Scientist: The target is a winged helix-turn-helix domain-containing protein from Nocardioides: MIEVQDVRLDPETRRTWRGTEEVVLSRKEFDLVRALMERAGDIVSRDELMRDVWGTTFWTSSKTIDVHLGWVRRKLGDDSRHPRLITTIRGRGLRFETEDRTG

The starting nanobody, numbered sequentially like the target, is: EVQLQASGGGLVQPGGSLRLSCAASGIIVSKVYMSWYRQAPGKQREVVATITLDGRLYYQDSVEGRFTISRDMAKNTVYLQMNSLKPEDTAVYFCNARVLSRRSPSYWGQGTQVTVSS

Here is the predicted structure of the unmutated complex.
């Protein structure tokens, strides 16, 4: 069981929760959240995520990751303009925040 | 009490190799997330490699294929094997242990200097 903020993720059962509510993620959505949460607080580049989640850096990764990020944000109740969980760091990558927003 | 002792740094020529060691006490290295970070002068500390509880390996793009993180359960030690070293790998390297649970404690070792220059 992995927990960062109020998000819990179980790699054995592939189940995810936000607070007390279970959230159903697709396989790639789960793998994306897991890859970010296991490096919570660190910036993970889109090329790293393509390798870690999709197994390749061969094609442009930006569209695939951004579509899945949008779905993940909606399912977890995270606001893309004022994110509390997953922050986009322009030119660098994505970061799963270890504390709510200001931190 | 948790202590992490990093060692193995030094001066090496481009193309050379070094192995860093992080000996842990007060925790079991297979029960936490173990990572190597580095910090070059004037730059932010960045994660270069992570080994998870179940042995998954994560690497920064710039070191993928050149660096290998591993652990030795009998010695309670985590290693970073650094091959094909480049001047841009010059930094102080730190090992880190953390539990990914609510209010996760995080533990840092002292750094070890790696310098890659001709």
């Amino acid at each position: 069981m992995i927990e960062v903020q109020d998000v819990r993720l179980d790699p054995e059962t592939r189940r995810t929760w936000r607070g007390t509510e279970e959230v159903v993620l697709s396989r790639k959505e789960f793998d994306l959240v897991r890859a970010l949460m296991e490096r919570a607080g660190d910036i993970v580049s889109r090329d790293e995520l393509m390798r870690d989640v999709w197994g390749t850096t061969f094609w442009t990764s930006s569209k695939t990751i951004d579509v899945h990020l949008g779905w993940v944000r909606r399912k977890l109740g995270d606001d893309s303009r004022h994110p509390r969980l997953i922050t986009t760091i322009r030119g660098r990558g994505l970061r799963f925040e270890t504390e709510d927003r200001t931190g | 009490e948790v202590q992490l002792q990093a060692s193995g740094g030094g001066l090496v020529q481009p193309g050379g190799s070094l192995r860093l060691s992080c000996a842990a006490s007060g925790i079991i290295v297979s029960k936490v997330y173990m990572s190597w970070y580095r910090q070059a002068p004037g730059k932010q500390r960045e994660v270069v490699a992570t080994i998870t509880l179940d042995g998954r390996l994560y690497y920064q793009d710039s070191v993928e294929g050149r660096f290998t993180i591993s652990r030795d359960m009998a010695k309670n030690t985590v290693y970073l094997q650094m091959n094909s070293l480049k001047p841009e790998d010059t930094a102080v390297y730190f090992c880190n242990a953390r539990v990914l649970s609510r209010r996760s404690p995080s533990y840092w070792g002292q750094g070890t200097q790696v310098t890659v220059s001709s």

All structures and binding outcomes here are computed predictions, not measurements.

With Y58W, L100F and R102E, is the nanobody a worse binder?

Colleague: Yes, it is predicted to bind far worse, with no reliable pose. Originally, Y58 in CDR2 hydrogen-bonds to target E38. In CDR3, L100 rests against target I2 and E38, and R102 forms a salt bridge with target E3. Reversing that charge probably hurts, though the larger rings may contribute. The starting sequence remains the working design.

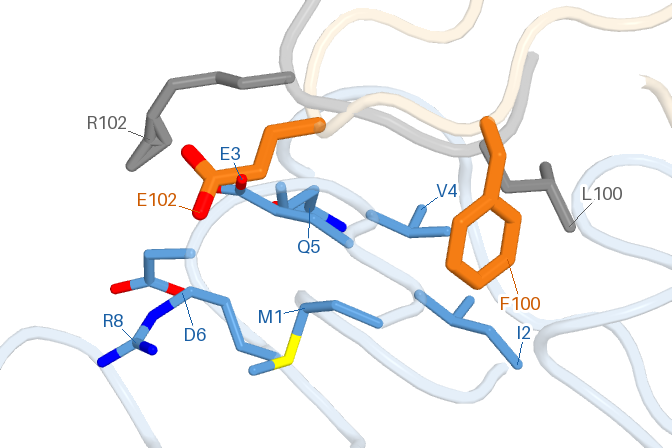
L100F and R102E are overlaid on the earlier pose near target I2 and E3, with old side chains gray, new ones orange and target residues blue. The close-ups each come from a single predicted structure, whose polar contacts are dashed; the text counts only contacts that most of the models share.

Scientist: Would Y33Q with R98W hold the target more firmly?

Colleague: No, much less firmly in the model, which finds no convincing complex. Y33 in CDR1 normally hydrogen-bonds to target E38, while R98 in CDR3 bonds to the target's A40 backbone and pairs with its D42. Losing either the ring or the charge could be responsible.

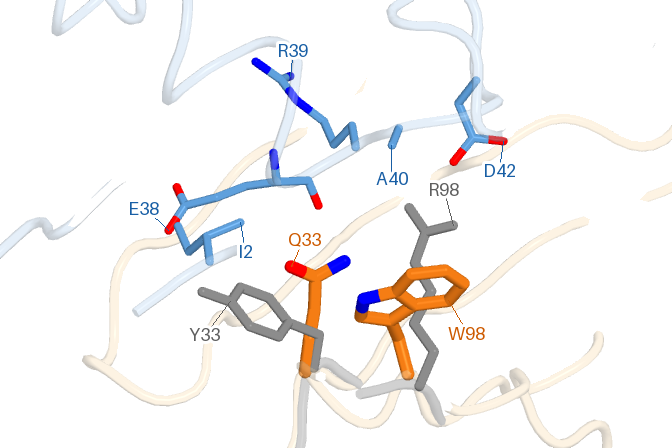
Y33Q and R98W are overlaid on the earlier pose near target E38, A40 and D42.

Scientist: Does R103K gain or lose affinity?

Colleague: Neither, by prediction, so it isn't kept. This CDR3 position stays positive and has no stable target contact either way. A salt bridge between binder E64 and target R51 disappears, apparently at little cost.

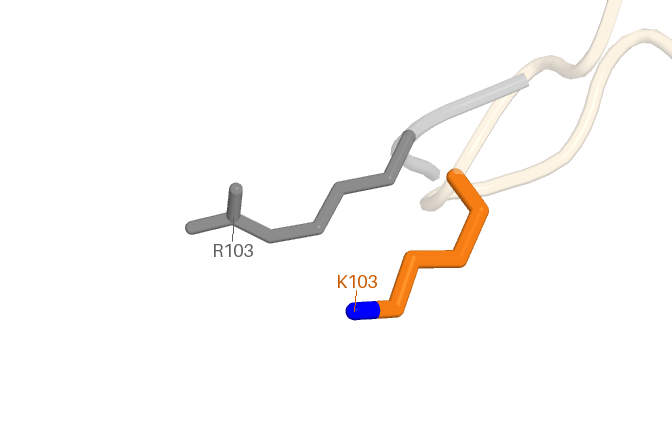
R103K is shown with no target residue close enough to draw.

Scientist: If I introduce D54F, does binding go down?

Colleague: Yes, predicted binding drops sharply, and the pose becomes uncertain. D54 in CDR2 forms a salt bridge with target R34, which phenylalanine cannot do. That pairing seems to outweigh any repulsion from nearby target E38.

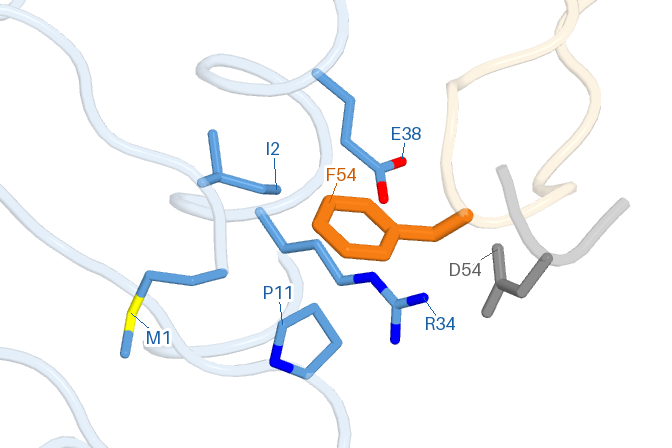
D54F is shown near target R34 and E38.

Scientist: Is R56H with S101R favorable?

Colleague: No, it is predicted to be strongly unfavorable, without a dependable pose. R56 in CDR2 lies near the like-charged target R34, so easing that repulsion evidently isn't enough. S101 in CDR3 only grazes target E3, and arginine might crowd that spot, but the two effects can't be separated.

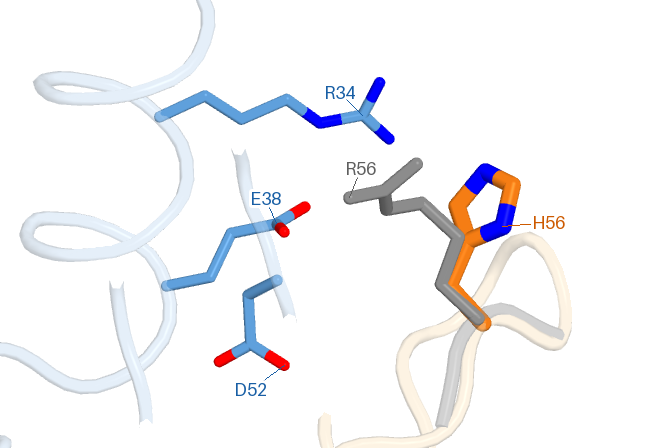
R56H is overlaid on the earlier pose near target R34, E38 and D52.

Scientist: Claim: Y33N, Y58H and L100N together make a better binder. Agree or disagree?

Colleague: Disagree; modeled binding is far worse, with no settled pose. All three original side chains lie against target E38, and both tyrosines hydrogen-bond to it. Smaller, polar replacements probably cannot cover that helix surface as well.

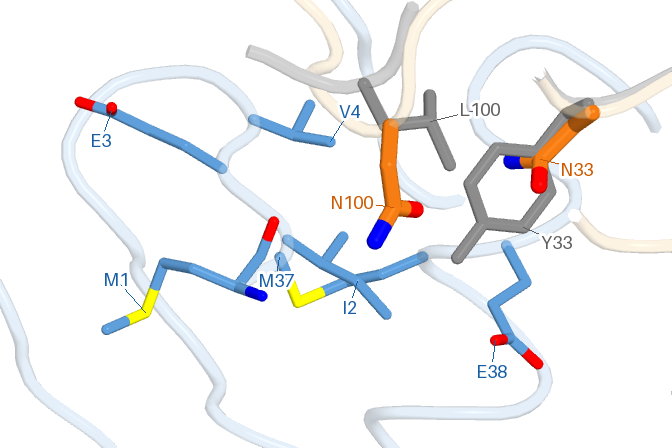
Y33N and L100N are overlaid on the earlier pose near target I2, E3 and E38.

Scientist: Is the nanobody a worse binder after R56E?

Colleague: Yes, far worse by prediction, and no trustworthy pose emerges. Glutamate might seem to suit target R34, but the target's acidic E38 and D52 are also close. Both this design and the one carrying histidine give up a full positive charge here, which I infer suits the patch.

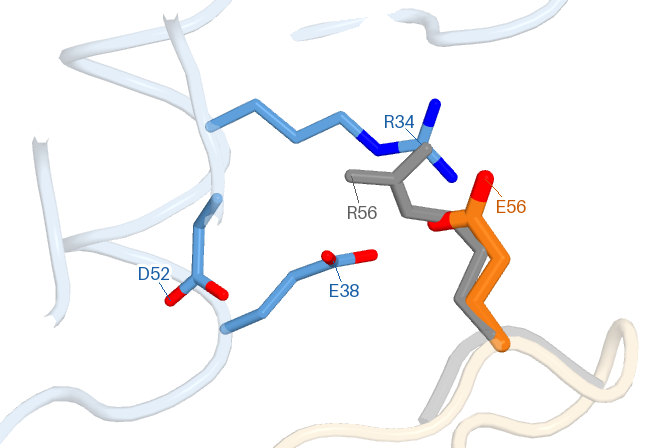
R56E is overlaid on the earlier pose near target R34, E38 and D52.

Scientist: Would Y33L, T52I and S101T give a firmer hold?

Colleague: No, the predicted hold is much weaker. The pose shifts, with L33 touching target R39 instead of bonding to E38. In CDR2, I52 presses against both, where threonine only brushed E38. T101 gains a backbone hydrogen bond with target E3, but binder Y58 also loses E38. The new contacts probably cannot replace the two tyrosine bonds.

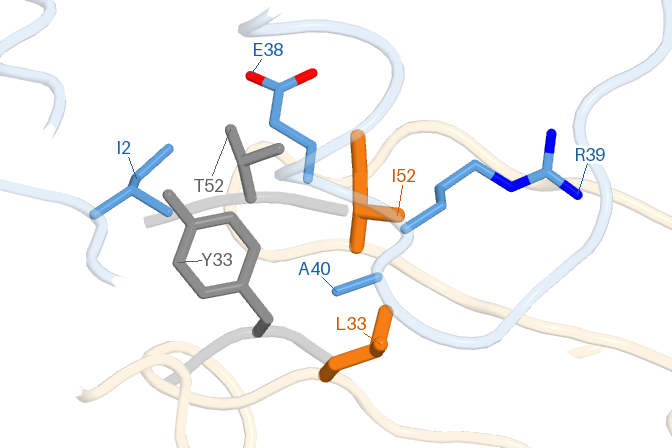
Y33L and T52I are shown near target E38 and R39.

Scientist: Does L53P gain or lose affinity?

Colleague: It gains predicted affinity and becomes the working design. Neither residue makes a lasting target contact, so contacts don't explain it. Proline may stiffen CDR2 beside binder D54, but that is conjecture.

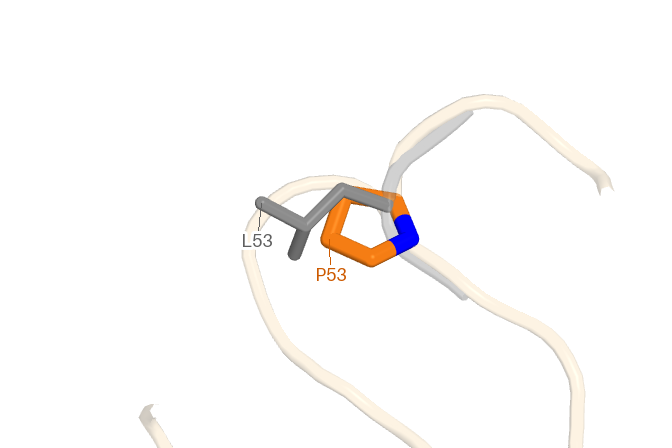
L53P is shown with no target residue close enough to draw.

Scientist: If I add Y33D and S104G, does binding go down?

Colleague: Yes, it falls steeply in the prediction, leaving no credible pose. Aspartate replaces tyrosine's hydrogen bond to target E38 with likely repulsion. S104 in CDR3 makes only glancing contact with target E3, though glycine could also loosen the loop.

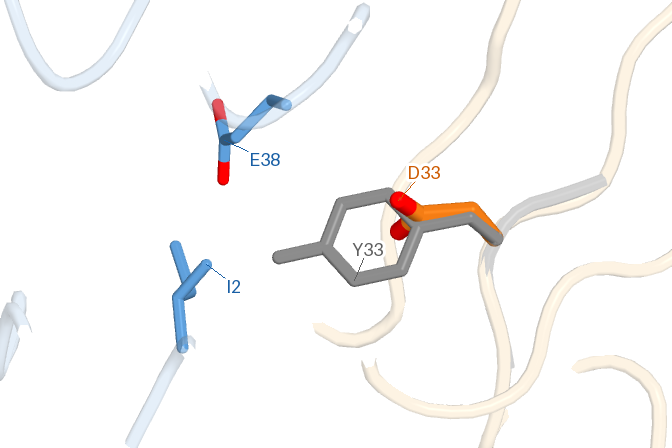
Y33D is overlaid on the earlier pose near target I2 and E38.

Scientist: Is S101G with R103K a favorable change?

Colleague: No, it is predicted to be unfavorable. G101 gains a backbone hydrogen bond with target E3, and K103 just brushes target D100. But binder L100 loses its own backbone bond to E3 and trades target I2 and E38 for V4. That rearrangement may cost more than it returns.

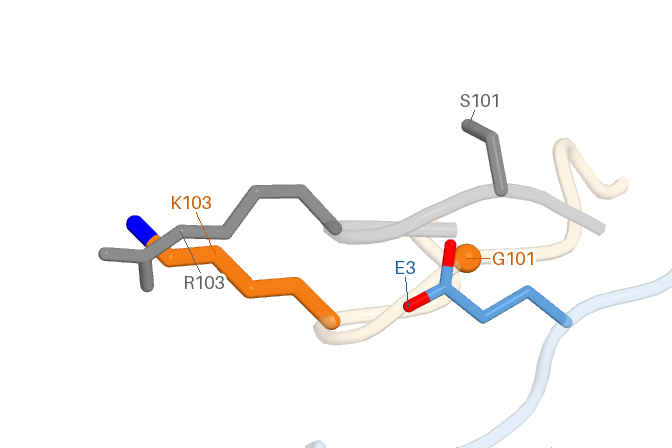
S101G and R103K are shown with target E3.

Scientist: Claim: L100R makes a better binder. Agree or disagree?

Colleague: Disagree; it is expected to bind far worse, and its placement is unresolved. Despite the target's acids nearby, leucine sits against the hydrophobic target I2. Arginine probably fits poorly there, and the earlier designs with phenylalanine or asparagine are consistent with a need for a compact nonpolar side chain.

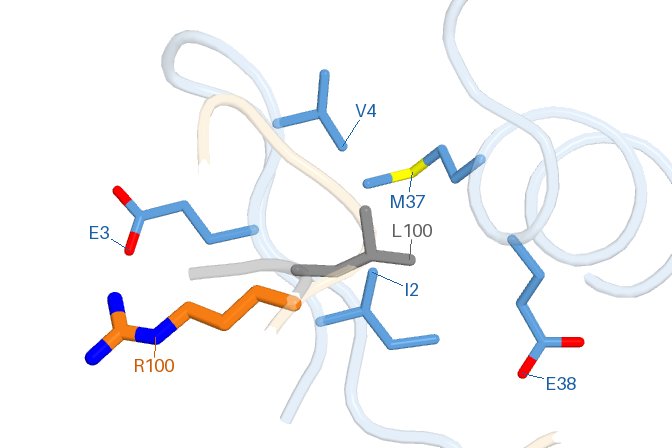
L100R is overlaid on the earlier pose near target I2, E3, V4 and E38.

Scientist: With R98K, S101G and S104V, is it a worse binder?

Colleague: No, it is predicted to bind better, and this becomes the working design. In the previous one, R98 holds only the target's A40 backbone; K98 keeps that bond and adds a salt bridge to target D42. G101 makes backbone bonds with target E3 and Q5, V104 settles against target T98, and L100 again moves from target I2 to V4. Since S101G also appears in a weaker design, its value may depend on its partners, and no single edit can take the credit.

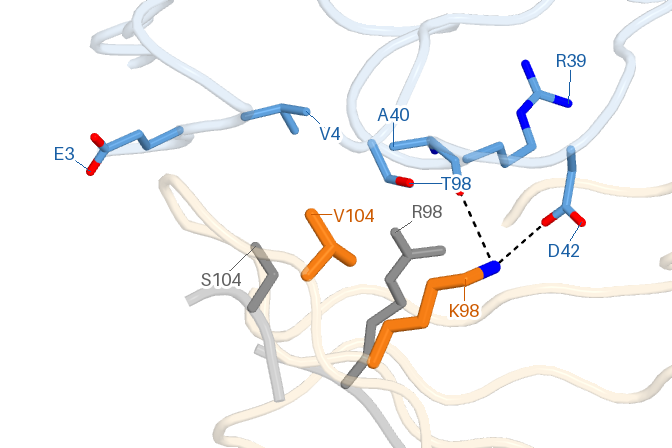
R98K and S104V are shown near target A40, D42 and T98.

Scientist: Would R103K with P105L hold the target more firmly?

Colleague: Yes, more firmly in the model, so both join the working design. K103 now just skims target T98, position 105 in CDR3 has no persistent contact before or after, and K98 loses its bond to target A40. Contacts don't account for the gain. Removing proline may let the loop relax, but R103K was neutral alone only in a different background, so either edit could matter.

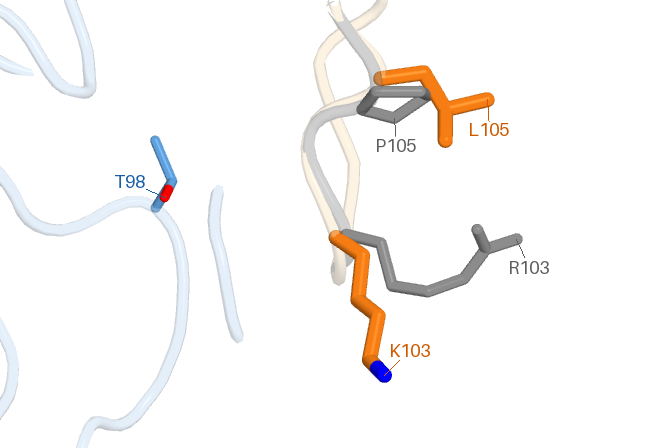
R103K and P105L are shown with target T98.

Scientist: Does Y58N gain or lose affinity?

Colleague: It loses a great deal of predicted affinity. Tyrosine spans target A35, E38, R39 and D52 and hydrogen-bonds to E38, whereas asparagine reaches only R39. Binder Y33 loses its bond to E38 too. Given the earlier designs with tryptophan and histidine, I infer that both tyrosine's shape and its hydroxyl matter.

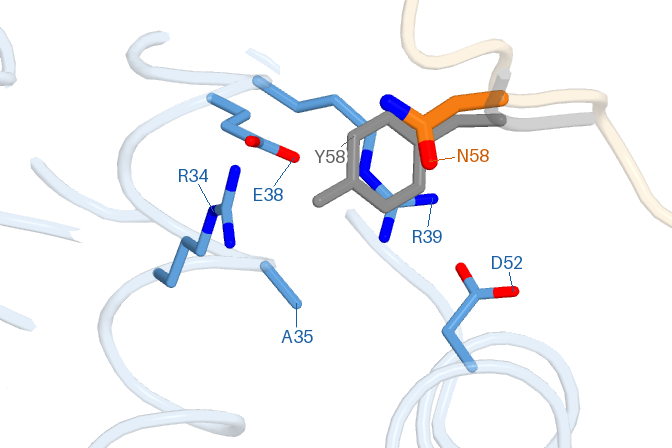
Y58N is shown near target A35, E38, R39 and D52.

Scientist: If I introduce Y33F, K98P and G101S, does binding go down?

Colleague: Yes, computed binding drops heavily, with no clear pose. Phenylalanine lacks the hydroxyl that bonds to target E38, proline cannot pair with target D42, and serine may disturb the backbone bonds to target E3 and Q5. Any of these could contribute.

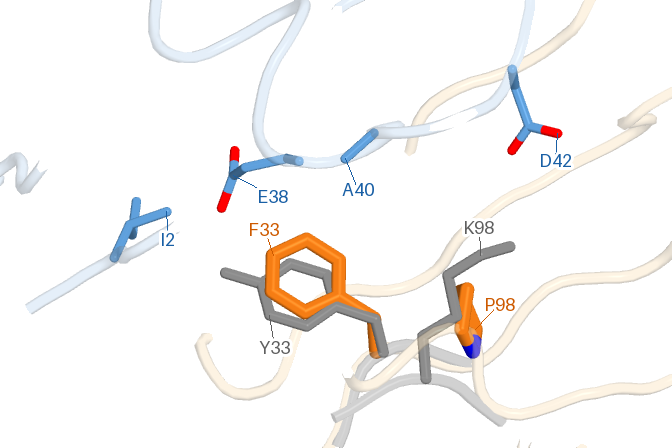
Y33F and K98P are overlaid on the earlier pose near target E38, A40 and D42.

Scientist: Which design comes out best overall?

Colleague: The one carrying L53P, R98K, S101G, R103K, S104V and P105L. It is predicted to bind far better than the start, with a confidently modeled interface: EVQLQASGGGLVQPGGSLRLSCAASGIIVSKVYMSWYRQAPGKQREVVATITPDGRLYYQDSVEGRFTISRDMAKNTVYLQMNSLKPEDTAVYFCNAKVLGRKVLSYWGQGTQVTVSS

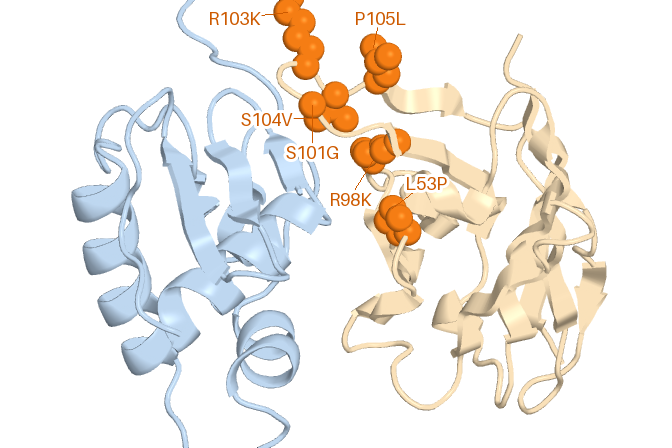
The final complex shows the target in pale blue and the binder in pale orange, with side chains that differ from the start as orange spheres.

Scientist: What does this target want from a binder?

Colleague: The predictions favor tyrosines at binder positions 33 and 58, both bonding to target E38, although Y33 is never changed alone. They favor aspartate at 54 for target R34, and arginine at 56, which pairs with target E38 in the final model. Target D42 takes a positive residue at binder 98, along with framework Y37 and V47. Framework D61 pairs with target R51, though these framework positions are untested.

In CDR3, the favored arrangement has leucine at 100 against target V4, the backbones of G101 and R102 bonding to the target's E3 to Q5 stretch, and valine at 104 against target T98. P53 helps without a steady contact, as does the combination of K103 and L105.

The predictions argue against shrinking Y58, removing the charge at 54, reversing it at 56, or placing arginine at 100.